User: How does this starting design, a 63-residue minibinder, sit on its target, alpha-ribazole phosphatase from Hyphomonas?

Target: MALILLRHTQPDITPGICYGRSDISLPGSFTSDAEAVLATLPEFDRIVSSPLTRCRKLAEFVARHHDISVSVETRLQEMDFGKWECCPWSDIPRKELDIWANSFFHARPHGGESVAMLKARSLEALAEWNTPDTTTLVVTHAGVIKMALAKSAAATDHNQTINYGCFEILTEVRTAE

Starting binder: MSRRRDRMSEEVMERLKDLIRRMFERASSRRDRKDIYAFVLFMFDNNDNKEIAEFARELVRKR

Predicted starting complex, target first:
Amino acid sequence: MALILLRHTQPDITPGICYGRSDISLPGSFTSDAEAVLATLPEFDRIVSSPLTRCRKLAEFVARHHDISVSVETRLQEMDFGKWECCPWSDIPRKELDIWANSFFHARPHGGESVAMLKARSLEALAEWNTPDTTTLVVTHAGVIKMALAKSAAATDHNQTINYGCFEILTEVRTAE
Amino acid sequence: MSRRRDRMSEEVMERLKDLIRRMFERASSRRDRKDIYAFVLFMFDNNDNKEIAEFARELVRKR
Repeated sequence: MALILLRHTQPDITPGICYGRSDISLPGSFTSDAEAVLATLPEFDRIVSSPLTRCRKLAEFVARHHDISVSVETRLQEMDFGKWECCPWSDIPRKELDIWANSFFHARPHGGESVAMLKARSLEALAEWNTPDTTTLVVTHAGVIKMALAKSAAATDHNQTINYGCFEILTEVRTAE
Repeated sequence: MSRRRDRMSEEVMERLKDLIRRMFERASSRRDRKDIYAFVLFMFDNNDNKEIAEFARELVRKR
């Protein structure tokens, strides 16, 4: 049993703008980007996706090249950044950024989700989808993949680089606690 | 917001760098600096902003 944790392709948004749960549209390069992803994927038995367009459309593209339907899993969405969503990072109050930086795992100055909340829901979903004798393609976001790879609550365990259209393979899902 | 897809303006980039620099200047310990670095990478690496990530890496190396 295994999970293939695939990060969506590049979305259509200006660099330097905060987004997570906001449903960002796809750029004109999407089809080309999705073709490149398809060429790299290992074998899998089923597909589950975040409902957000940047994940769902990639999952659907991959599914058309396989005899497999896409399941939608809302717990695989990216972090909800609350009132920071779609704001330039440079416009976010310094005091609020400092609050999060000083309490990485639990703070939620934006009013959305803490890292702890993201981790809890994403690991619960991943554990349920990691079924015996099945390899599952999970089309999701960098934040979710970082939660799955992190060894502890420490901020330094959450700084892995996950590129657009790249994947990580996971055979065991840690508990959130 | 979505009008400029290609890159962040030089002015916005410099404001972000200044913000990050000031966060590091106010850190009271080496642990605080590592947490700020991880926070910056979490935020900006997820948004594919390699220039900001490299800037933060350089700040950590110097201190």

Advisor: It has no reliable placement on the target. All structures and binding effects here are computed predictions, not laboratory measurements. Each variant makes swaps in the baseline, the best binder so far.

User: Is the variant with arginine 7 to proline and aspartate 35 to asparagine a downgrade?

Advisor: No, it is predicted to be a lateral move, so neither swap stays. Neither the binder's loop residue Pro7 nor Asn35, in its second helix, holds a steady target contact.

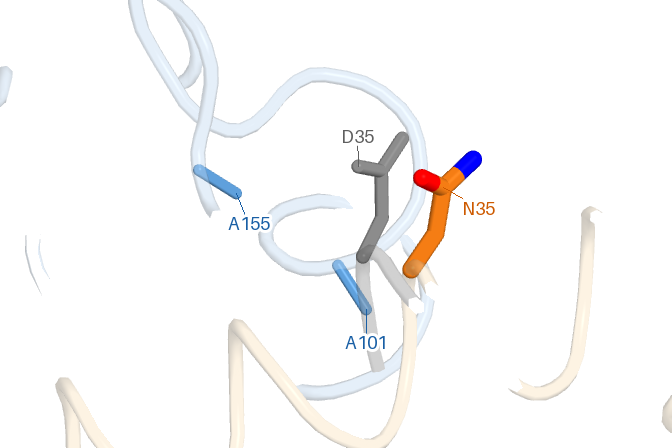
Aspartate 35 to asparagine near target Ala101 and Ala155, with the old side chain gray, the new orange and target residues blue. Throughout, dashed lines are the polar contacts of just the one model drawn; a bond that most other predictions lack is treated as absent in the text.

User: How would you rate phenylalanine 39 to glutamine?

Advisor: Neutral, by prediction. With either an aromatic ring or an amide at this second-helix position, the binder finds no settled placement, and the baseline stands.

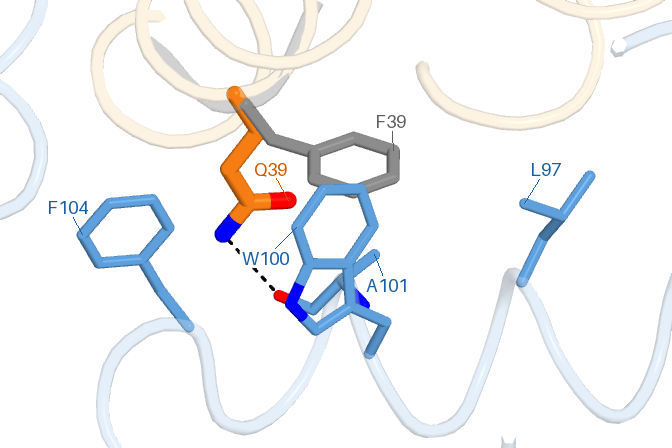
Phenylalanine 39 to glutamine, with target Leu97, Trp100, Ala101 and Phe104.

User: Suppose we introduce arginine 5 to tyrosine, asparagine 47 to aspartate and aspartate 48 to glutamate. What happens?

Advisor: Predicted binding improves, making this the baseline. The binder now has a defined pose, with all three loop residues engaged. Its Tyr5 rests against target Gln10 and Tyr164, hydrogen bonding to the latter's backbone. Its Asp47 hydrogen bonds to target Asn163, and its Glu48 lies against target Tyr164. The swaps arrive together, so none earns individual credit.

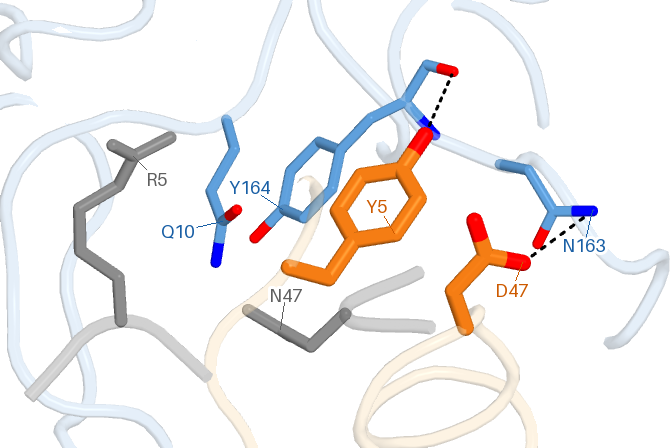
Arginine 5 to tyrosine and asparagine 47 to aspartate, with the old binder overlaid on the new pose beside target Gln10, Asn163 and Tyr164.

User: Would a variant with tyrosine 5 to leucine and leucine 19 to glutamate beat that baseline?

Advisor: Probably not; it is predicted to fall short. The pose becomes uncertain. Binder position 5 loses its ring and hydrogen-bonding hydroxyl, while first-helix Leu19, which lies against target Arg94 and Leu97, trades hydrocarbon for charge. Either loss could be responsible.

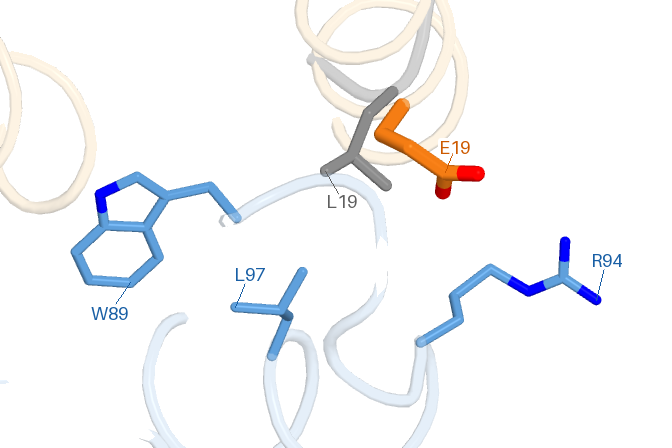
Leucine 19 to glutamate, with target Trp89, Arg94 and Leu97.

User: Does leucine 41 to threonine with aspartate 45 to serine enhance affinity?

Advisor: Yes, predicted affinity is enhanced, and both swaps carry forward. In the binder's second helix, Thr41 keeps leucine's contact with target Asn159 and adds a hydrogen bond. In the following loop, Asp45 bonds only to target Thr161, whereas Ser45 hydrogen bonds to target Lys146, the Asn159 backbone and, through its own backbone, Thr161. Small hydroxyl groups seem to suit this polar patch, although binder Asp47 loses a hydrogen bond to target Asn163.

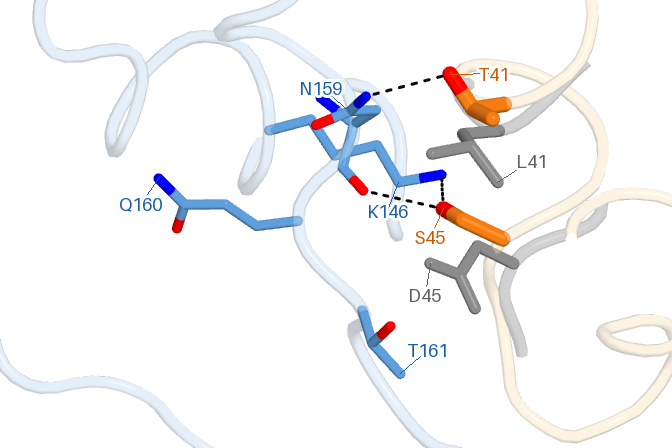
Aspartate 45 to serine and leucine 41 to threonine, with target Lys146, Asn159, Gln160 and Thr161.

User: Should arginine 4 to asparagine with alanine 38 to valine count as a downgrade?

Advisor: Yes, a large predicted downgrade, with no dependable pose. The binder's loop residue Arg4 has no stable contact in the baseline, but its second-helix Ala38 fits against target Ala155 and Thr156. Branched valine may crowd that spot, though this pair cannot establish it.

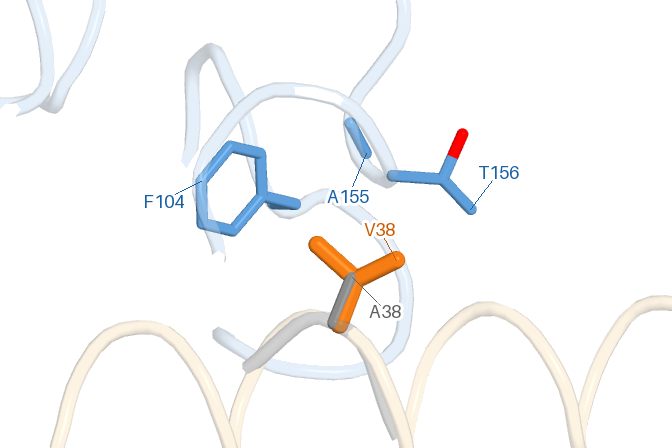
Alanine 38 to valine, with target Phe104, Ala155 and Thr156.

User: How does leucine 16 to glycine rate?

Advisor: Harmful, the prediction suggests. Leu16, in the binder's first helix, leans on target Trp89, while glycine merely grazes target Ser90. Removing the side chain probably costs hydrophobic packing and may loosen the helix.

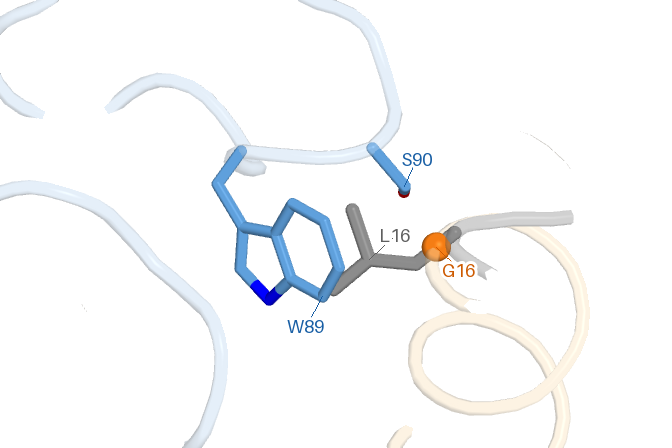
Leucine 16 to glycine, with target Trp89 and Ser90.

User: Suppose alanine 38 to aspartate goes in alone. What happens to binding?

Advisor: It is expected to weaken sharply. The fit against target Ala155 and Thr156 gives way to an uncertain pose. Aspartate and valine are both larger than alanine, so limited room could explain both variants, with buried charge a possible extra cost here.

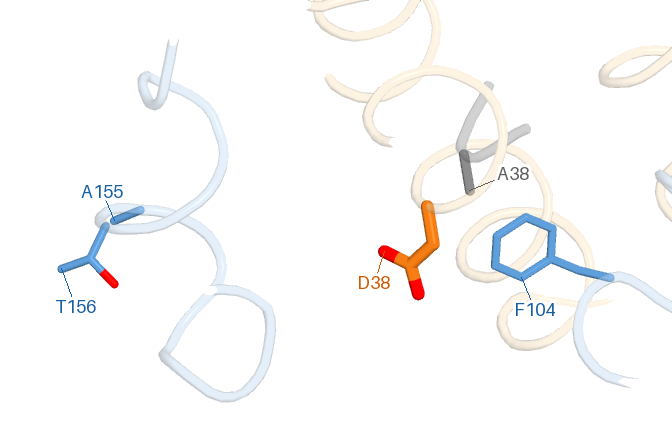
Alanine 38 to aspartate, with target Phe104, Ala155 and Thr156.

User: If built, would the phenylalanine 42 to methionine variant beat the baseline?

Advisor: Probably not; it falls far short in the prediction. Phe42, on the binder's second helix, nestles among target Trp100, Phe104, Val115, Lys146, Met147 and His158. With methionine, the binder has no clear placement. A flexible chain probably cannot fill this partly aromatic pocket as a flat ring does.

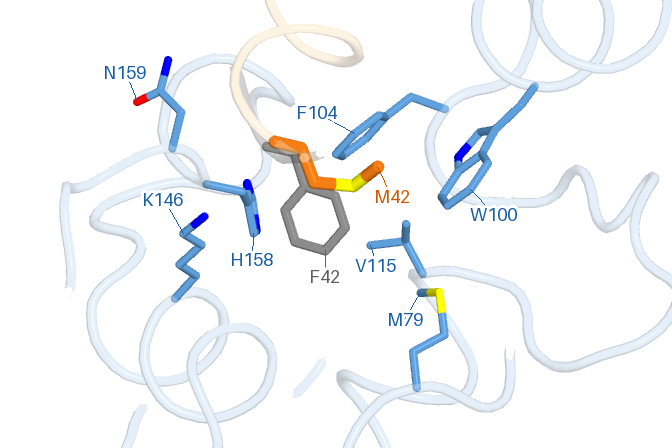
Phenylalanine 42 to methionine, overlaid on the earlier pose, with target residues including Trp100, Phe104 and His158.

User: Does methionine 8 to isoleucine together with phenylalanine 42 to methionine enhance affinity?

Advisor: No, modelled affinity is greatly diminished, and the pose is again unresolved. The binder's loop residue Met8 normally touches target Pro15 and Gly16. Since replacing its Phe42 is so damaging alone, this says little about isoleucine.

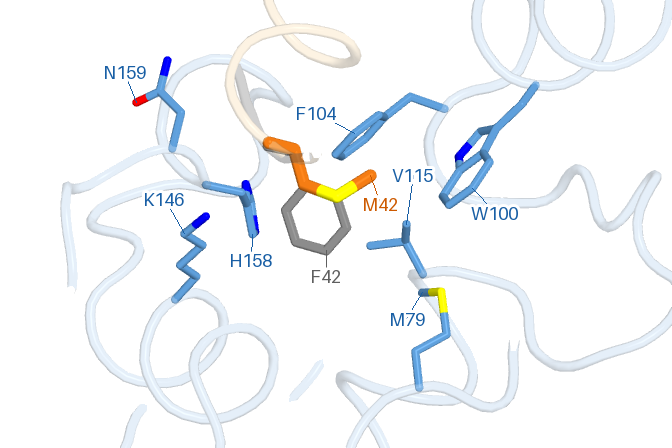
Phenylalanine 42 to methionine in this variant, overlaid on the earlier pose near target Trp100, Phe104 and Val115.

User: Is combining serine 2 to glycine, arginine 26 to leucine and phenylalanine 42 to tyrosine a downgrade?

Advisor: Yes, a severe one by prediction, leaving no trustworthy pose. Binder Ser2 has no steady contact to lose, but its first-helix Arg26 forms a salt bridge with target Asp98, which leucine cannot make. Tyrosine also brings a hydroxyl to a largely hydrophobic pocket. Either could matter.

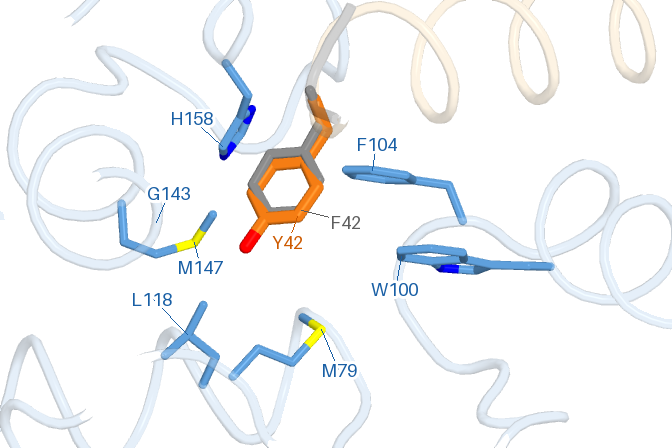
Phenylalanine 42 to tyrosine, with target residues including Trp100, Leu118, Gly143 and Met147.

User: Rate methionine 1 to leucine, arginine 26 to methionine and lysine 34 to arginine together.

Advisor: Very harmful to predicted binding, and the placement is lost. Neither binder Met1 nor Lys34 engages the target consistently in the baseline. Suspicion again falls on losing the salt bridge to target Asp98, but that swap is not isolated.

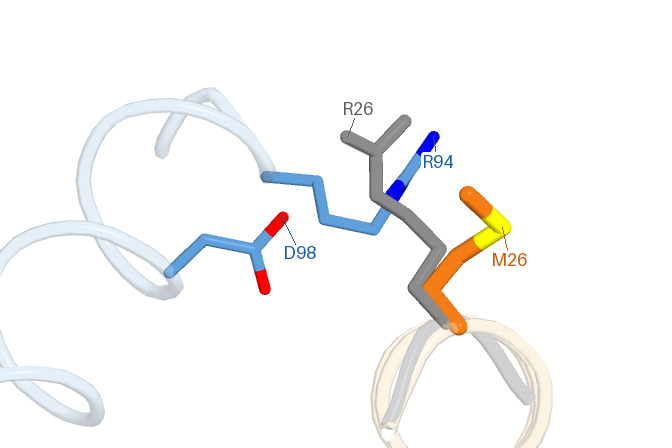
Arginine 26 to methionine, overlaid on the earlier pose, with target Arg94 and Asp98.

User: What if we introduce aspartate 6 to lysine, methionine 8 to isoleucine and tyrosine 37 to leucine?

Advisor: Binding is expected to improve, and all three join the baseline. In the binder's opening loop, Asp6 only brushes target Pro15, whereas Lys6 settles against it and makes a backbone hydrogen bond to target Gln10. Binder Ile8 preserves the contacts with target Pro15 and Gly16, while second-helix Leu37 gives up tyrosine's faint touch on target Asn159. A better-seated loop is a plausible explanation.

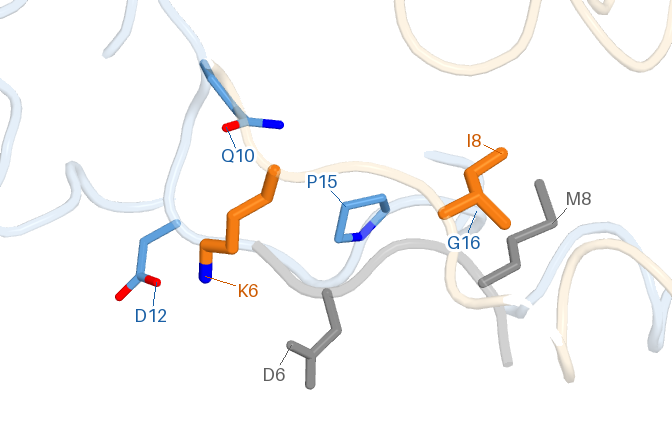
Methionine 8 to isoleucine and aspartate 6 to lysine, with target Gln10, Asp12, Pro15 and Gly16.

User: Would aspartate 35 to asparagine, alone, beat this baseline?

Advisor: Most likely, by a wide predicted margin, so it is kept. The contacts do not explain why: both residues just skim target Ala101, and binder Ala38 loses its contact with target Ala155. Removing a charge may help once the binder is seated, which could explain why the swap brings no gain alongside proline in the unplaced starting design.

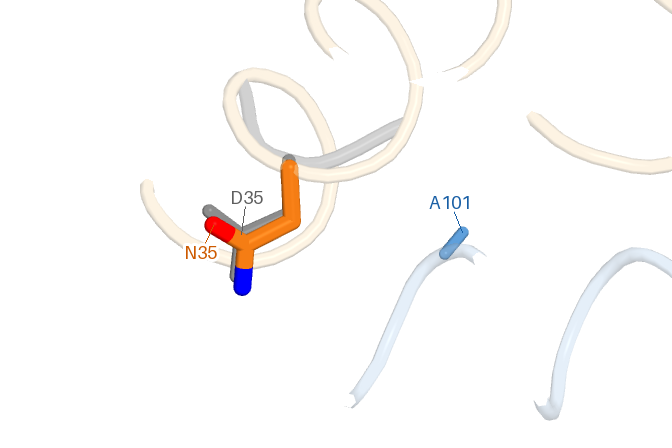
Aspartate 35 to asparagine, with target Ala101.

User: Does the lysine 34 to glutamate variant show enhanced affinity?

Advisor: No, computed affinity drops steeply. Unlike lysine, this second-helix glutamate rests on target Thr156, but binder Met23, Phe39 and Phe42 lose contacts with target Arg94, Ala101 and Val115, respectively. Reversing the charge may shift the helices away from better packing.

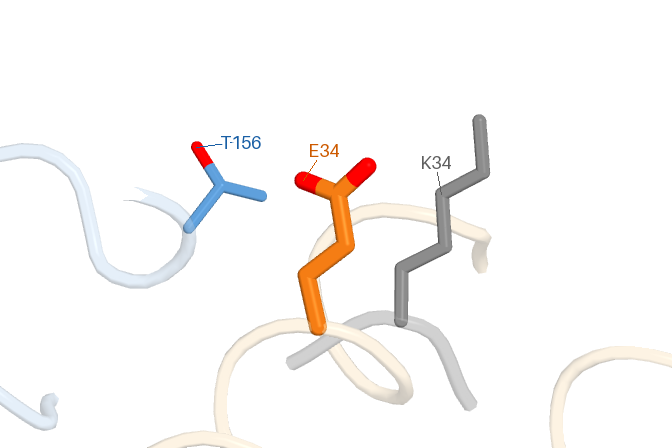
Lysine 34 to glutamate, with target Thr156.

User: Is the variant with methionine 43 to glutamine, serine 45 to aspartate and aspartate 47 to arginine a downgrade?

Advisor: Yes, a major predicted downgrade. Met43, ending the binder's second helix, contacts target Phe81, Trp89 and Trp100; polar glutamine retains only Trp89. Binder Asp45 holds target Thr161 but lacks serine's bonds to Lys146 and Asn159. Binder Arg47 replaces packing against target Asn163 with a backbone hydrogen bond. The first two losses look the likeliest causes.

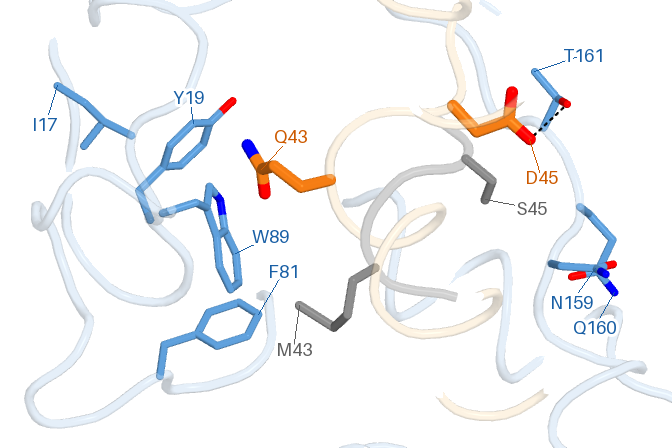
Serine 45 to aspartate and methionine 43 to glutamine, with target residues including Phe81, Trp89, Asn159 and Thr161.

User: How would you rate leucine 16 to asparagine, lysine 34 to glutamate and phenylalanine 39 to isoleucine?

Advisor: Harmful, according to the prediction. Binder Asn16 scarcely reaches target Trp89 and Ser90, where leucine packs, and its Glu34 again meets target Thr156. Its Ile39 keeps target Trp100 and Ala101 but exchanges Leu97 for Phe104. Binder Thr41 and Phe42 also lose hydrogen bonds, suggesting a disturbed central interface.

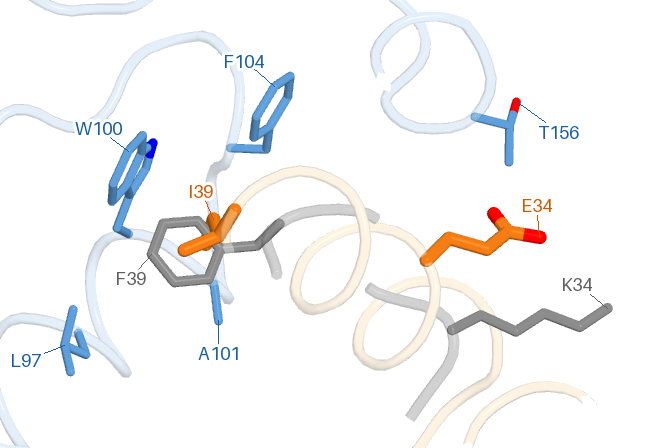
Phenylalanine 39 to isoleucine and lysine 34 to glutamate, with target Leu97, Trp100, Ala101, Phe104 and Thr156.

User: Suppose leucine 16 to asparagine is the only swap. What happens?

Advisor: Predicted binding weakens greatly. Packing against target Trp89 and Ser90 fades, and binder Thr41 and Ser45 lose hydrogen bonds to target Asn159. As with glycine, missing hydrophobic bulk is the likely cause. The preceding variant contains this swap yet suffers less, so the effects do not simply add.

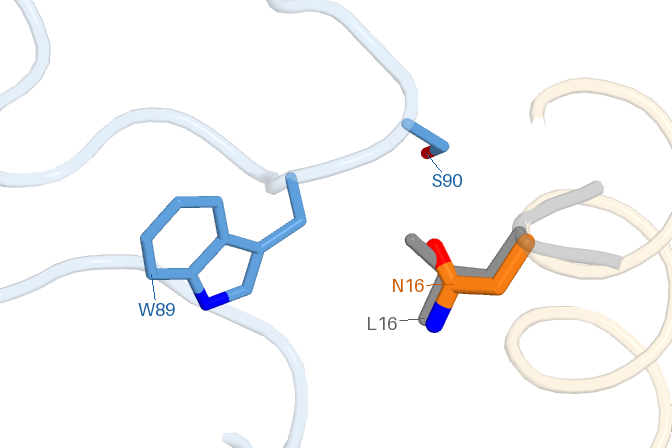
Leucine 16 to asparagine, with target Trp89 and Ser90.

User: Which design comes out best overall?

Advisor: The baseline that gains Asn35, predicted to bind far better than the start and with a confidently modelled interface. It also carries Tyr5, Lys6, Ile8, Leu37, Thr41, Ser45, Asp47 and Glu48.

Final binder: MSRRYKRISEEVMERLKDLIRRMFERASSRRDRKNILAFVTFMFSNDENKEIAEFARELVRKR

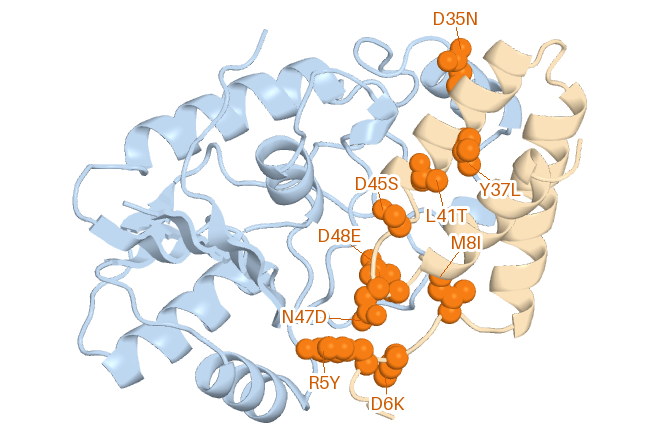
The whole final complex, with the target pale blue, the binder pale orange and side chains that differ from the start as orange spheres.

User: What does this target want from a binder?

Advisor: The predictions favor a hydrophobic center. The clearest cases are binder Phe42, in the pocket around target Trp100 and Phe104, and binder Leu16 against target Trp89. The binder's Leu19, Phe39 and Met43 extend that surface.

Beside it, they favor small hydroxyl side chains at binder positions 41 and 45, bonding to the target's Lys146, Asn159 and Thr161 patch. The binder's Tyr5, Lys6 and Ile8 seat its opening loop, while its Asp47 and Glu48 meet target Asn163 and Tyr164, with Glu48 also forming a salt bridge to target Arg7. These preferences rest on grouped swaps.

Single swaps support small alanine at binder position 38 and neutral asparagine at 35. The predictions disfavor negative charge at 34, 35 or 38, a tiny or polar residue at 16, replacing the phenylalanine at 42 and, less certainly, removing the arginine at 26.